# Side-chain swaps in a minibinder for phosphoglycerate mutase

## The starting design

The target was a phosphoglycerate mutase from the Bacteroidota/Chlorobiota group, and the binder a 92-residue miniprotein. All structures and binding effects are model predictions, and experiments might disagree.

Target: MRNYDHFPLKTNEVNINPKDWDICYASTLNRACETAKTIYQGEIISTDLIIEVPLTAFMKTNIHFPSMVWHVGGRIAWLFSSNTQKEDISGTKQRISAFMKIIEESGHKNILVVSHGFFMKVFAGQLKNQGFTGTIDFAPQNGKLYLFEK

Starting binder: QHPPRVVLFPAGSEEDEKVMKIVILAIKIAARIKAEFGGDEEAEEELEEFEEEEEEEEEEEEEALILLPFILGLMLAQKEAEEEEEEEEEEQ

Here is the predicted structure of the unmutated complex.
């Protein structure tokens, strides 16, 4: 396993100069805010619309299941709209739709979005549904840029 | 006039790479089950976008196939218990 302290910024062959970003939207979670300030010196807008998909226990139990069970179970519960989760897949898509409306109405051309791995998988899917082209790794990597354009 | 370019930048996730792979594989399998037996073709269509053209991860896929039936069984048992409580409350 690679050490996070030695984790380089993985810039794919993306044809975007970082100085050409017009605006940055960042998740309100601390790690995203700190990352955004580190990589971008322009206007940064923090929003709850792009926070990570919440993960809560998918059942009430005194049994100490491995962490993997709770992680997988929580995401499956999210898919099946279980009331154990604060948000289901439909709710996640609604946040994304609201956010896309904001960036579309902003008029900015080059938009940086600093967010989180599971949310970004869903977001990438919605971008493709809106006619954007791009690719994202199966497991999104910290510090890697994923370009989507229409 | 000019269409936007959106650049996604992950700033840390609670799931590490292995956990994320297993989660995504489990979701893909569950979505296919849901669409095939539940008639929700939109769920399957949506989740095809989680699938990239990558080499399959044999260990992660094997873990997903073991975990998924177990988790689905627990979720079903929990749902039945909740429905029984609601029926008892309505009878009072």
């Amino acid at each position: 396993m690679r050490n996070y302290d030695h984790f380089p910024l993985k810039t794919n062959e993306v044809n975007i100069n970082p100085k050409d970003w017009d605006i940055c939207y960042a998740s309100t979670l601390n790690r995203a805010c700190e990352t955004a300030k580190t990589i971008y010196q322009g206007e940064i807008i923090s929003t709850d619309l792009i926070i990570e998909v919440p993960l809560t226990a998918f059942m009430k139990t005194n049994i100490h299941f491995p962490s993997m069970v709770w992680h997988v179970g929580g995401r499956i519960a999210w898919l099946f709209s279980s009331n154990t989760q604060k948000e289901d897949i439909s709710g996640t898509k609604q946040r994304i739709s609201a956010f896309m409306k904001i960036i579309e109405e902003s008029g900015h051309k080059n938009i940086l979005v600093v967010s989180h791995g599971f949310f970004m998988k869903v977001f990438a899917g919605q971008l493709k549904n809106q006619g954007f082209t791009g690719t994202i790794d199966f497991a999104p990597q910290n510090g890697k840029l994923y370009l989507f354009e229409k | 006039q000019h269409p936007p370019r959106v650049v996604l930048f992950p700033a840390g996730s609670e799931e590490d790479e292995k956990v994320m792979k297993i989660v995504i594989l489990a979701i893909k399998i569950a979505a296919r089950i849901k669409a095939e037996f539940g008639g929700d073709e939109e769920a399957e269509e949506e989740l095809e976008e989680f699938e990239e053209e990558e080499e399959e991860e044999e260990e992660e896929e094997e873990e997903a196939l073991i975990l998924l039936p177990f988790i689905l069984g627990l979720m079903l048992a929990q749902k039945e218990a909740e429905e029984e409580e609601e029926e008892e409350e309505e009878e009072q």

Binder residues 5–10 formed a strand paired between target segments 109–115 and 143–148. The first helix lay against target H71, R75, F118 and F138, an acidic stretch met target K93 and K128, and the third helix covered a hydrophobic patch around target F58. Below, swapped residues belong to the binder and their contact partners to the target.

## The strand and first helix

The first design was P4E/I24L/I27M. P4 had only grazed the target, I24 touched F118, K121 and F138, and I27 touched R75, W78 and F118. The combination was predicted to favor binding and became the current lead. E4 formed backbone hydrogen bonds with K109 and K150, M27 also reached L79, and L24 left F118. Replacing proline frees a backbone NH, which may have extended the strand pairing.

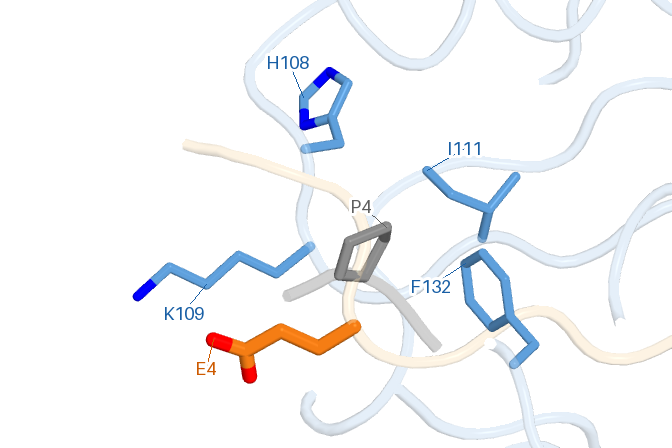
P4E beside target H108, K109, I111 and F132, with the old side chain gray, the new one orange and target residues blue. Each close-up shows one of several predicted models, with close polar atoms joined by dashes; some don't hold up in repeat predictions, and the text doesn't count them.

In V7I/E15N/V23Q/K34R, V7 had packed against W21, L112, L145 and L147, E15 paired with R75, V23 touched H71, V72 and R75, and K34 touched F80. With these swaps, predicted affinity fell. Q23 added a hydrogen bond and R34 kept F80, but I7 lost L147 and neutral N15 lost the salt bridge, both plausible costs.

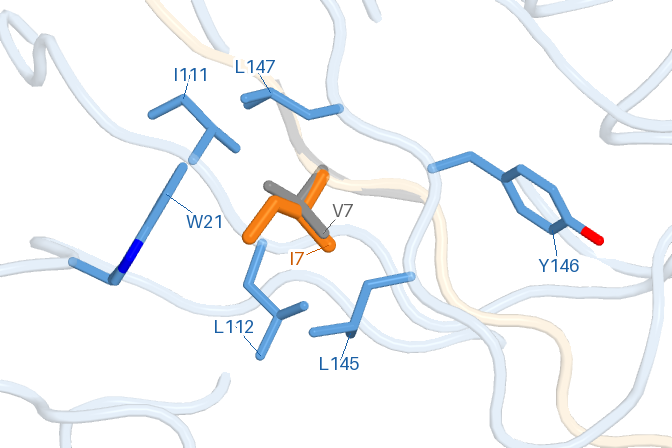
V7I among target W21, L112, L145 and L147.

V6N/G12S/M27K altered V6, which lay against L127 and F132, G12, whose backbone bonded to H116 and N142, and the methionine beside W78. Relative to the current lead, it was likely very detrimental to binding. N6 lost F132, S12 traded H116 for G117, and K27 kept only L79. Polar groups probably suited the hydrophobic sites poorly, especially a positive charge near target R75.

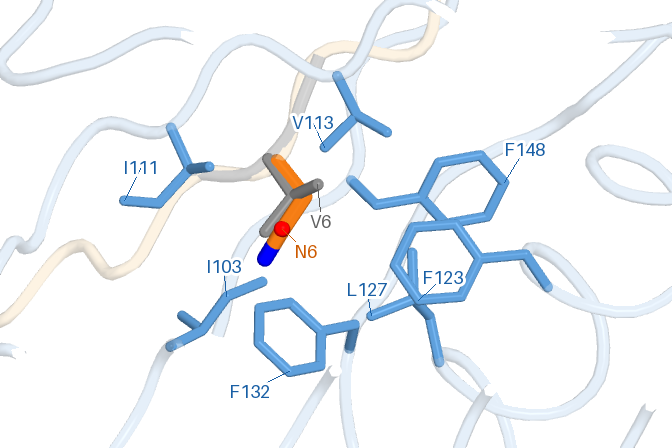
V6N near target F123, L127, F132 and F148.

Q1N/V7T/F9Y/I71V changed V7 along with Q1 (on G107), F9 (on V14, T35, I39 and L145) and I71 (on F58, V69 and V72). The substitutions reduced predicted affinity. T7 hydrogen-bonded to W21 but lost L147, Y9 lost V14, V71 traded V69 for G73, and N1 made little contact. Thinner hydrophobic packing may have been responsible.

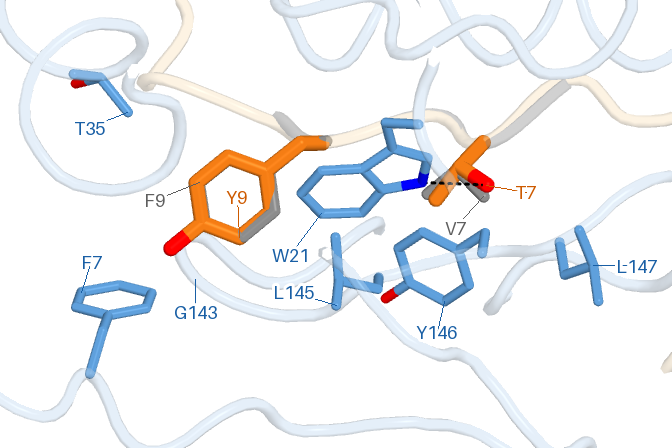
F9Y and V7T with target W21, T35, L145 and L147.

R5I/V6F/P10Y was examined next. Besides V6, it replaced R5, which hydrogen-bonded to D20 and N110, and P10, which touched M120, Q141 and Y146. Modelled binding was diminished. I5 lost those side-chain bonds, while F6 and Y10 made broader contacts. The rings may have crowded the strand, since binder L8 lost target M120.

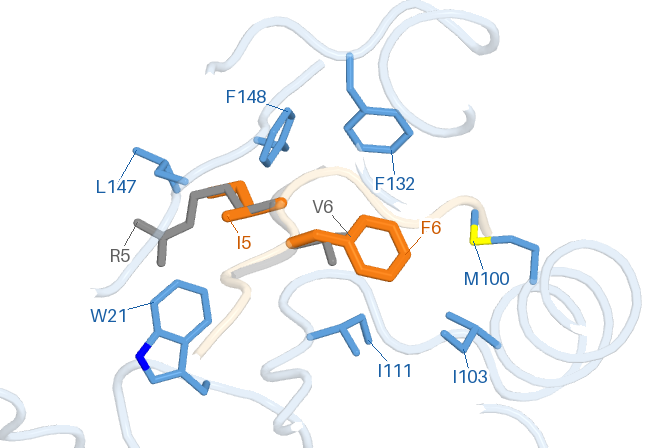
R5I and V6F near target W21, I103, I111 and F132.

## The third helix and neighboring sites

In E4L/E51K/I71M/M75Q, E4 had bonded to K109 and K150, E51 formed a salt bridge with K128, and I71 and M75 shared F58. The set was predicted to be strongly unfavorable for binding. L4 lost its K109 bond, and K51, M71 and Q75 held no stable contacts. Charge reversal and disruption of the hydrophobic patch probably both contributed.

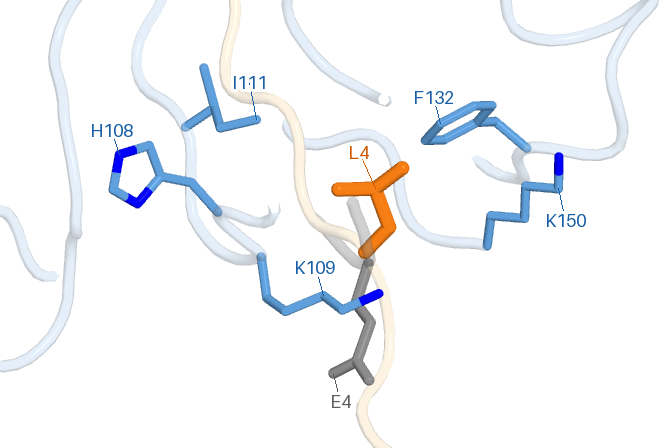
E4L near target K109, F132 and K150.

A26I/A30Y/I71G changed I71 and two alanines, A26 skimming V72 and I76, and A30 touching I76. Predicted affinity dropped sharply, and the binder shifted position. I26 made little contact, Y30 met F80, and G71 left F58. Glycine removes packing and tends to destabilize helices, which could explain the shift.

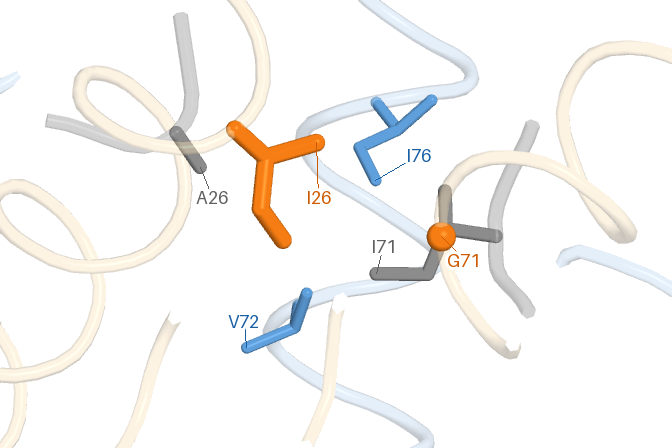
I71G and A26I near target V72 and I76, with the old binder overlaid on the new pose.

R5W/V19S/A26V revisited R5 and A26 and replaced V19, which touched M68 and H71. It was expected to bind far less well than the current lead. W5 kept its packing but lost the side-chain hydrogen bonds, S19 lost H71, and V26 packed against V72 and I76. These modest changes did not explain so large a decline.

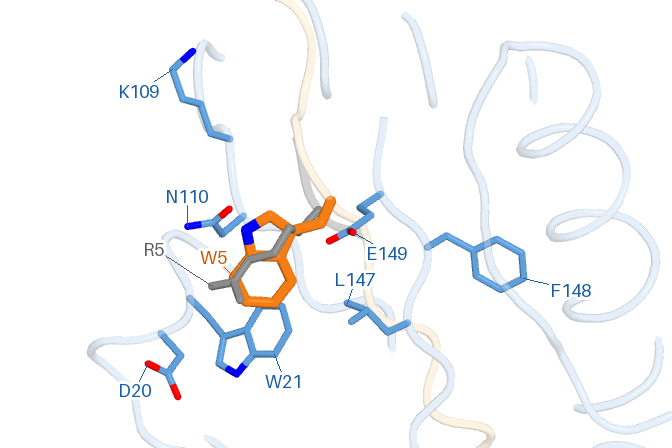
R5W near target D20, W21, N110 and E149.

F9L/L24A/A26L/L72M altered F9, A26, L24 (on K121 and F138) and L72, which had no stable partner. The substitutions greatly reduced computed affinity. L9 lost V14, A24 lost K121, L26 touched I76, and M72 barely reached it. Smaller side chains at 9 and 24 may have left gaps. Every design that enlarged A26 fared much worse, though none changed it alone.

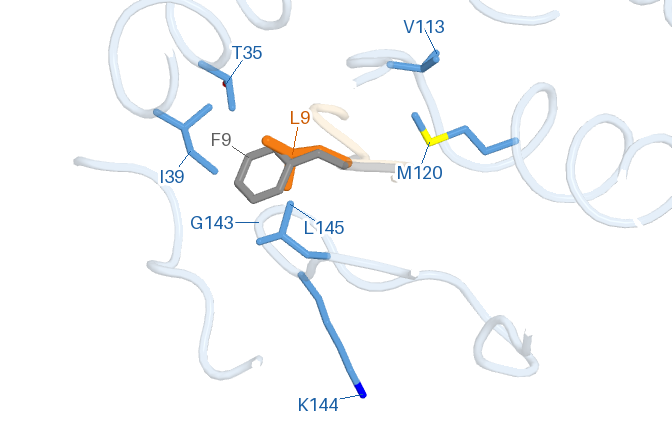
F9L among target T35, I39 and L145.

## The N-terminus, acidic loop and helix faces

In H2L/E63D/L74A, H2 had hydrogen-bonded to E104, E63 brushed M68, and L74 packed against F58, M59 and F65. Predicted binding was weakened. L2 touched E104 and K150 without that bond, and D63 had no stable partner. A74 was probably too short to cover the hydrophobic patch, which it only grazed.

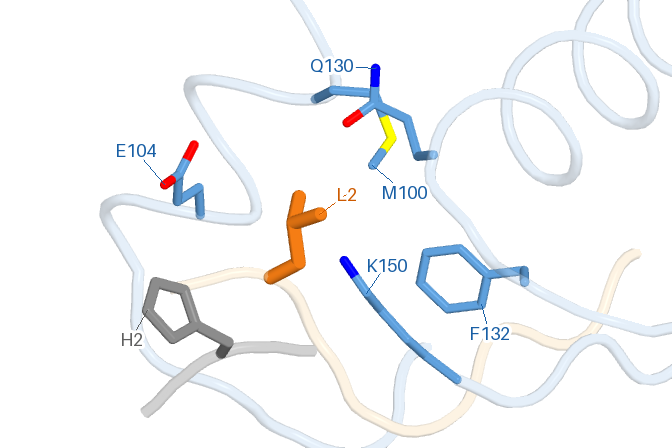
H2L near target E104 and K150.

Q1N/I22Y/E53R/M75A replaced Q1, I22 (on M68), E53 (on F138) and M75 (on F58, G73, I76 and A77). It was highly unfavorable for modelled binding. Y22 kept M68, N1 and R53 disengaged, and A75 touched only F80. Losing methionine's long nonpolar chain was a likely contributor.

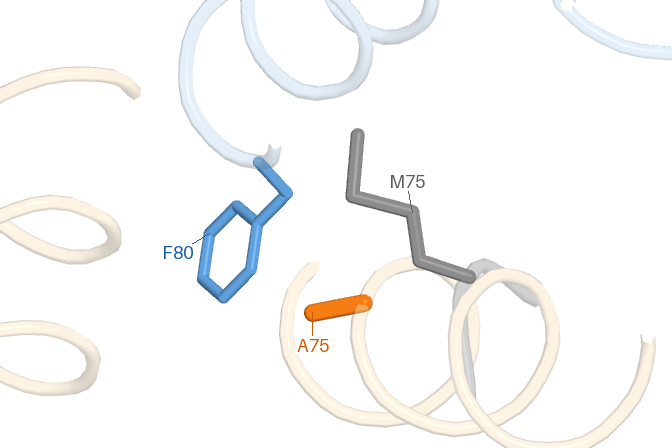
M75A near target F80, with the old binder overlaid on the new pose.

P3D/M27Q/E51P/Q78N changed M27 and E51, plus P3 (on I103 and E104) and Q78 (on M59). With these in place, computed affinity fell. D3 instead made a backbone bond to K150, while Q27 and N78 kept their predecessors' partners. P51, lacking both a charge and a backbone NH, lost K128 and the bond to K121, which may have mattered most.

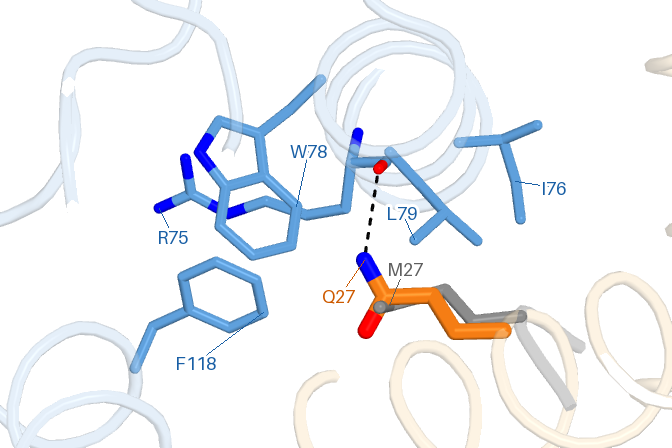
M27Q among target R75, I76, W78, L79 and F118.

E4R/V7T/E46L/I71V returned to E4, V7 and I71 and replaced E46, a salt-bridge partner of K93. Against the current lead, it was likely detrimental to binding. R4 kept the backbone bonds, and L46 gained W78 but gave up the bridge. T7 and V71 again lost L147 and V69, respectively, suggesting that both sites preferred their original side chains.

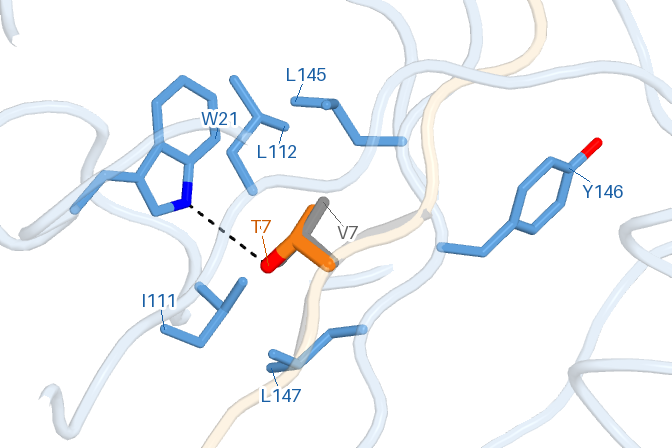
V7T among target W21, L112, L145 and L147.

E4P/R5I/E15K altered the strand's entry, bonded to K109, K150, D20 and N110, and the glutamate paired with R75. The substitutions markedly lowered predicted affinity. P4 lost both backbone bonds, I5 kept its strand pairing without the side-chain bonds, and K15 disengaged. Shorter pairing and repulsion from target R75 were plausible causes.

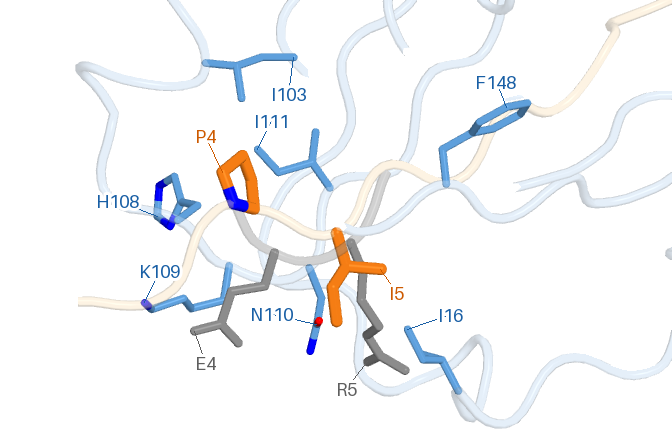
R5I and E4P near target K109, N110, I111 and F148.

L25V/M27S/E51Q changed L25, which rested on F138, together with M27 (beside W78) and E51 (paired with K128). Modelled binding was diminished. V25 kept F138, but S27 barely reached the target and Q51 had no stable contact. Glutamine resembles glutamate in size, so the charge at 51 probably mattered.

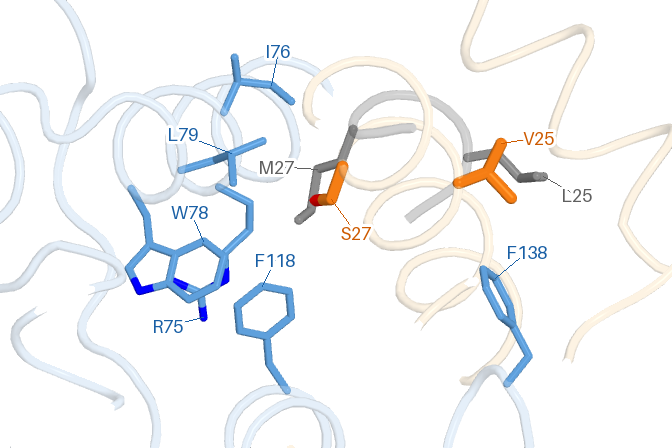
M27S and L25V near target R75, W78, L79, F118 and F138.

## The strand's polar contacts and the hydrophobic patch

In R5D/F9Y/P10N/L68V, R5 had bonded to D20 and N110, F9 packed against T35 and I39, P10 touched M120 and Q141, and L68 grazed I76. The set was predicted to favor binding and replaced the current lead. N10 hydrogen-bonded to the backbones of G117, P140 and Q141 and added strand pairing with K144, the likeliest source of the gain. Y9 kept most of its packing, and V68 remained peripheral. D5 retained its backbone bonds despite nearby E149, so arginine was apparently dispensable.

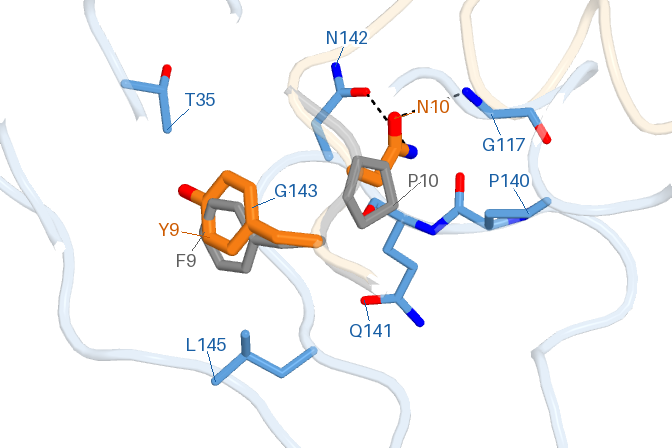
F9Y and P10N with target T35, G117, P140, Q141 and L145.

E14D/E49R/L74I/M75F was built on this new lead. E14 had brushed L55 and H71, E49 bonded to K93, Q126 and N129, and L74 and M75 covered F58. Predicted affinity fell. D14 stayed peripheral, I74 lost F65, and F75 traded G73 for F80. R49 lost the polar bonds and placed a positive charge near K93, a likely penalty.

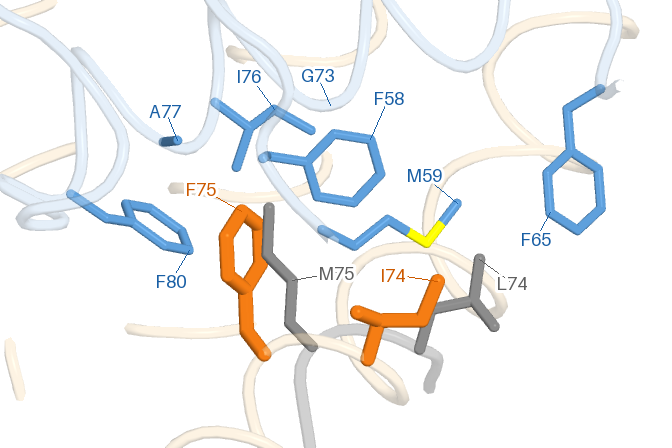
M75F and L74I among target F58, M59, F65, I76 and F80.

## What the predictions favor

The best design carried P4E/R5D/F9Y/P10N/I24L/I27M/L68V. It had a confidently modelled interface and was predicted to bind far better than the start.

Final binder: QHPEDVVLYNAGSEEDEKVMKIVLLAMKIAARIKAEFGGDEEAEEELEEFEEEEEEEEEEEEEALILVPFILGLMLAQKEAEEEEEEEEEEQ

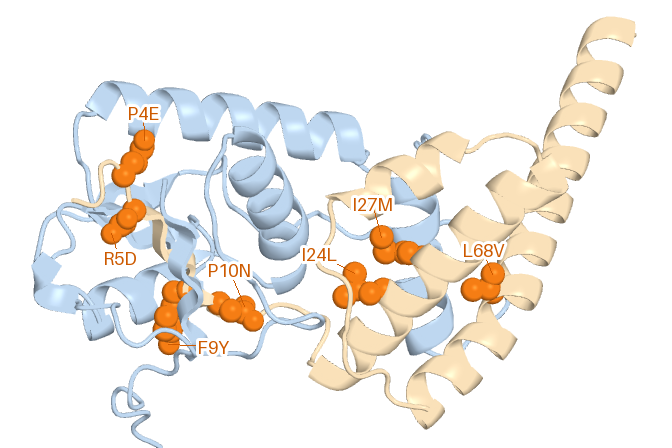
The final complex, with the target pale blue, the binder pale orange and side chains that differ from the start as orange spheres.

No swap was tested alone, so individual preferences remain inferences. The predictions favored a well-paired binder strand, with a non-proline residue at 4, valines at 6 and 7, an aromatic ring at 9, and asparagine at 10 to bond with the target's backbone. In the helices, they favored M27 against target W78 and L79, a small residue at 26, and I71, L74 and M75 over the target's F58 patch. Glutamates at binder positions 15, 46, 49 and 51 complemented target R75, K93 and K128. The changes to avoid were neutralizing or reversing those charges, shortening the hydrophobic anchors or making them polar, and adding bulk at 6 or 26.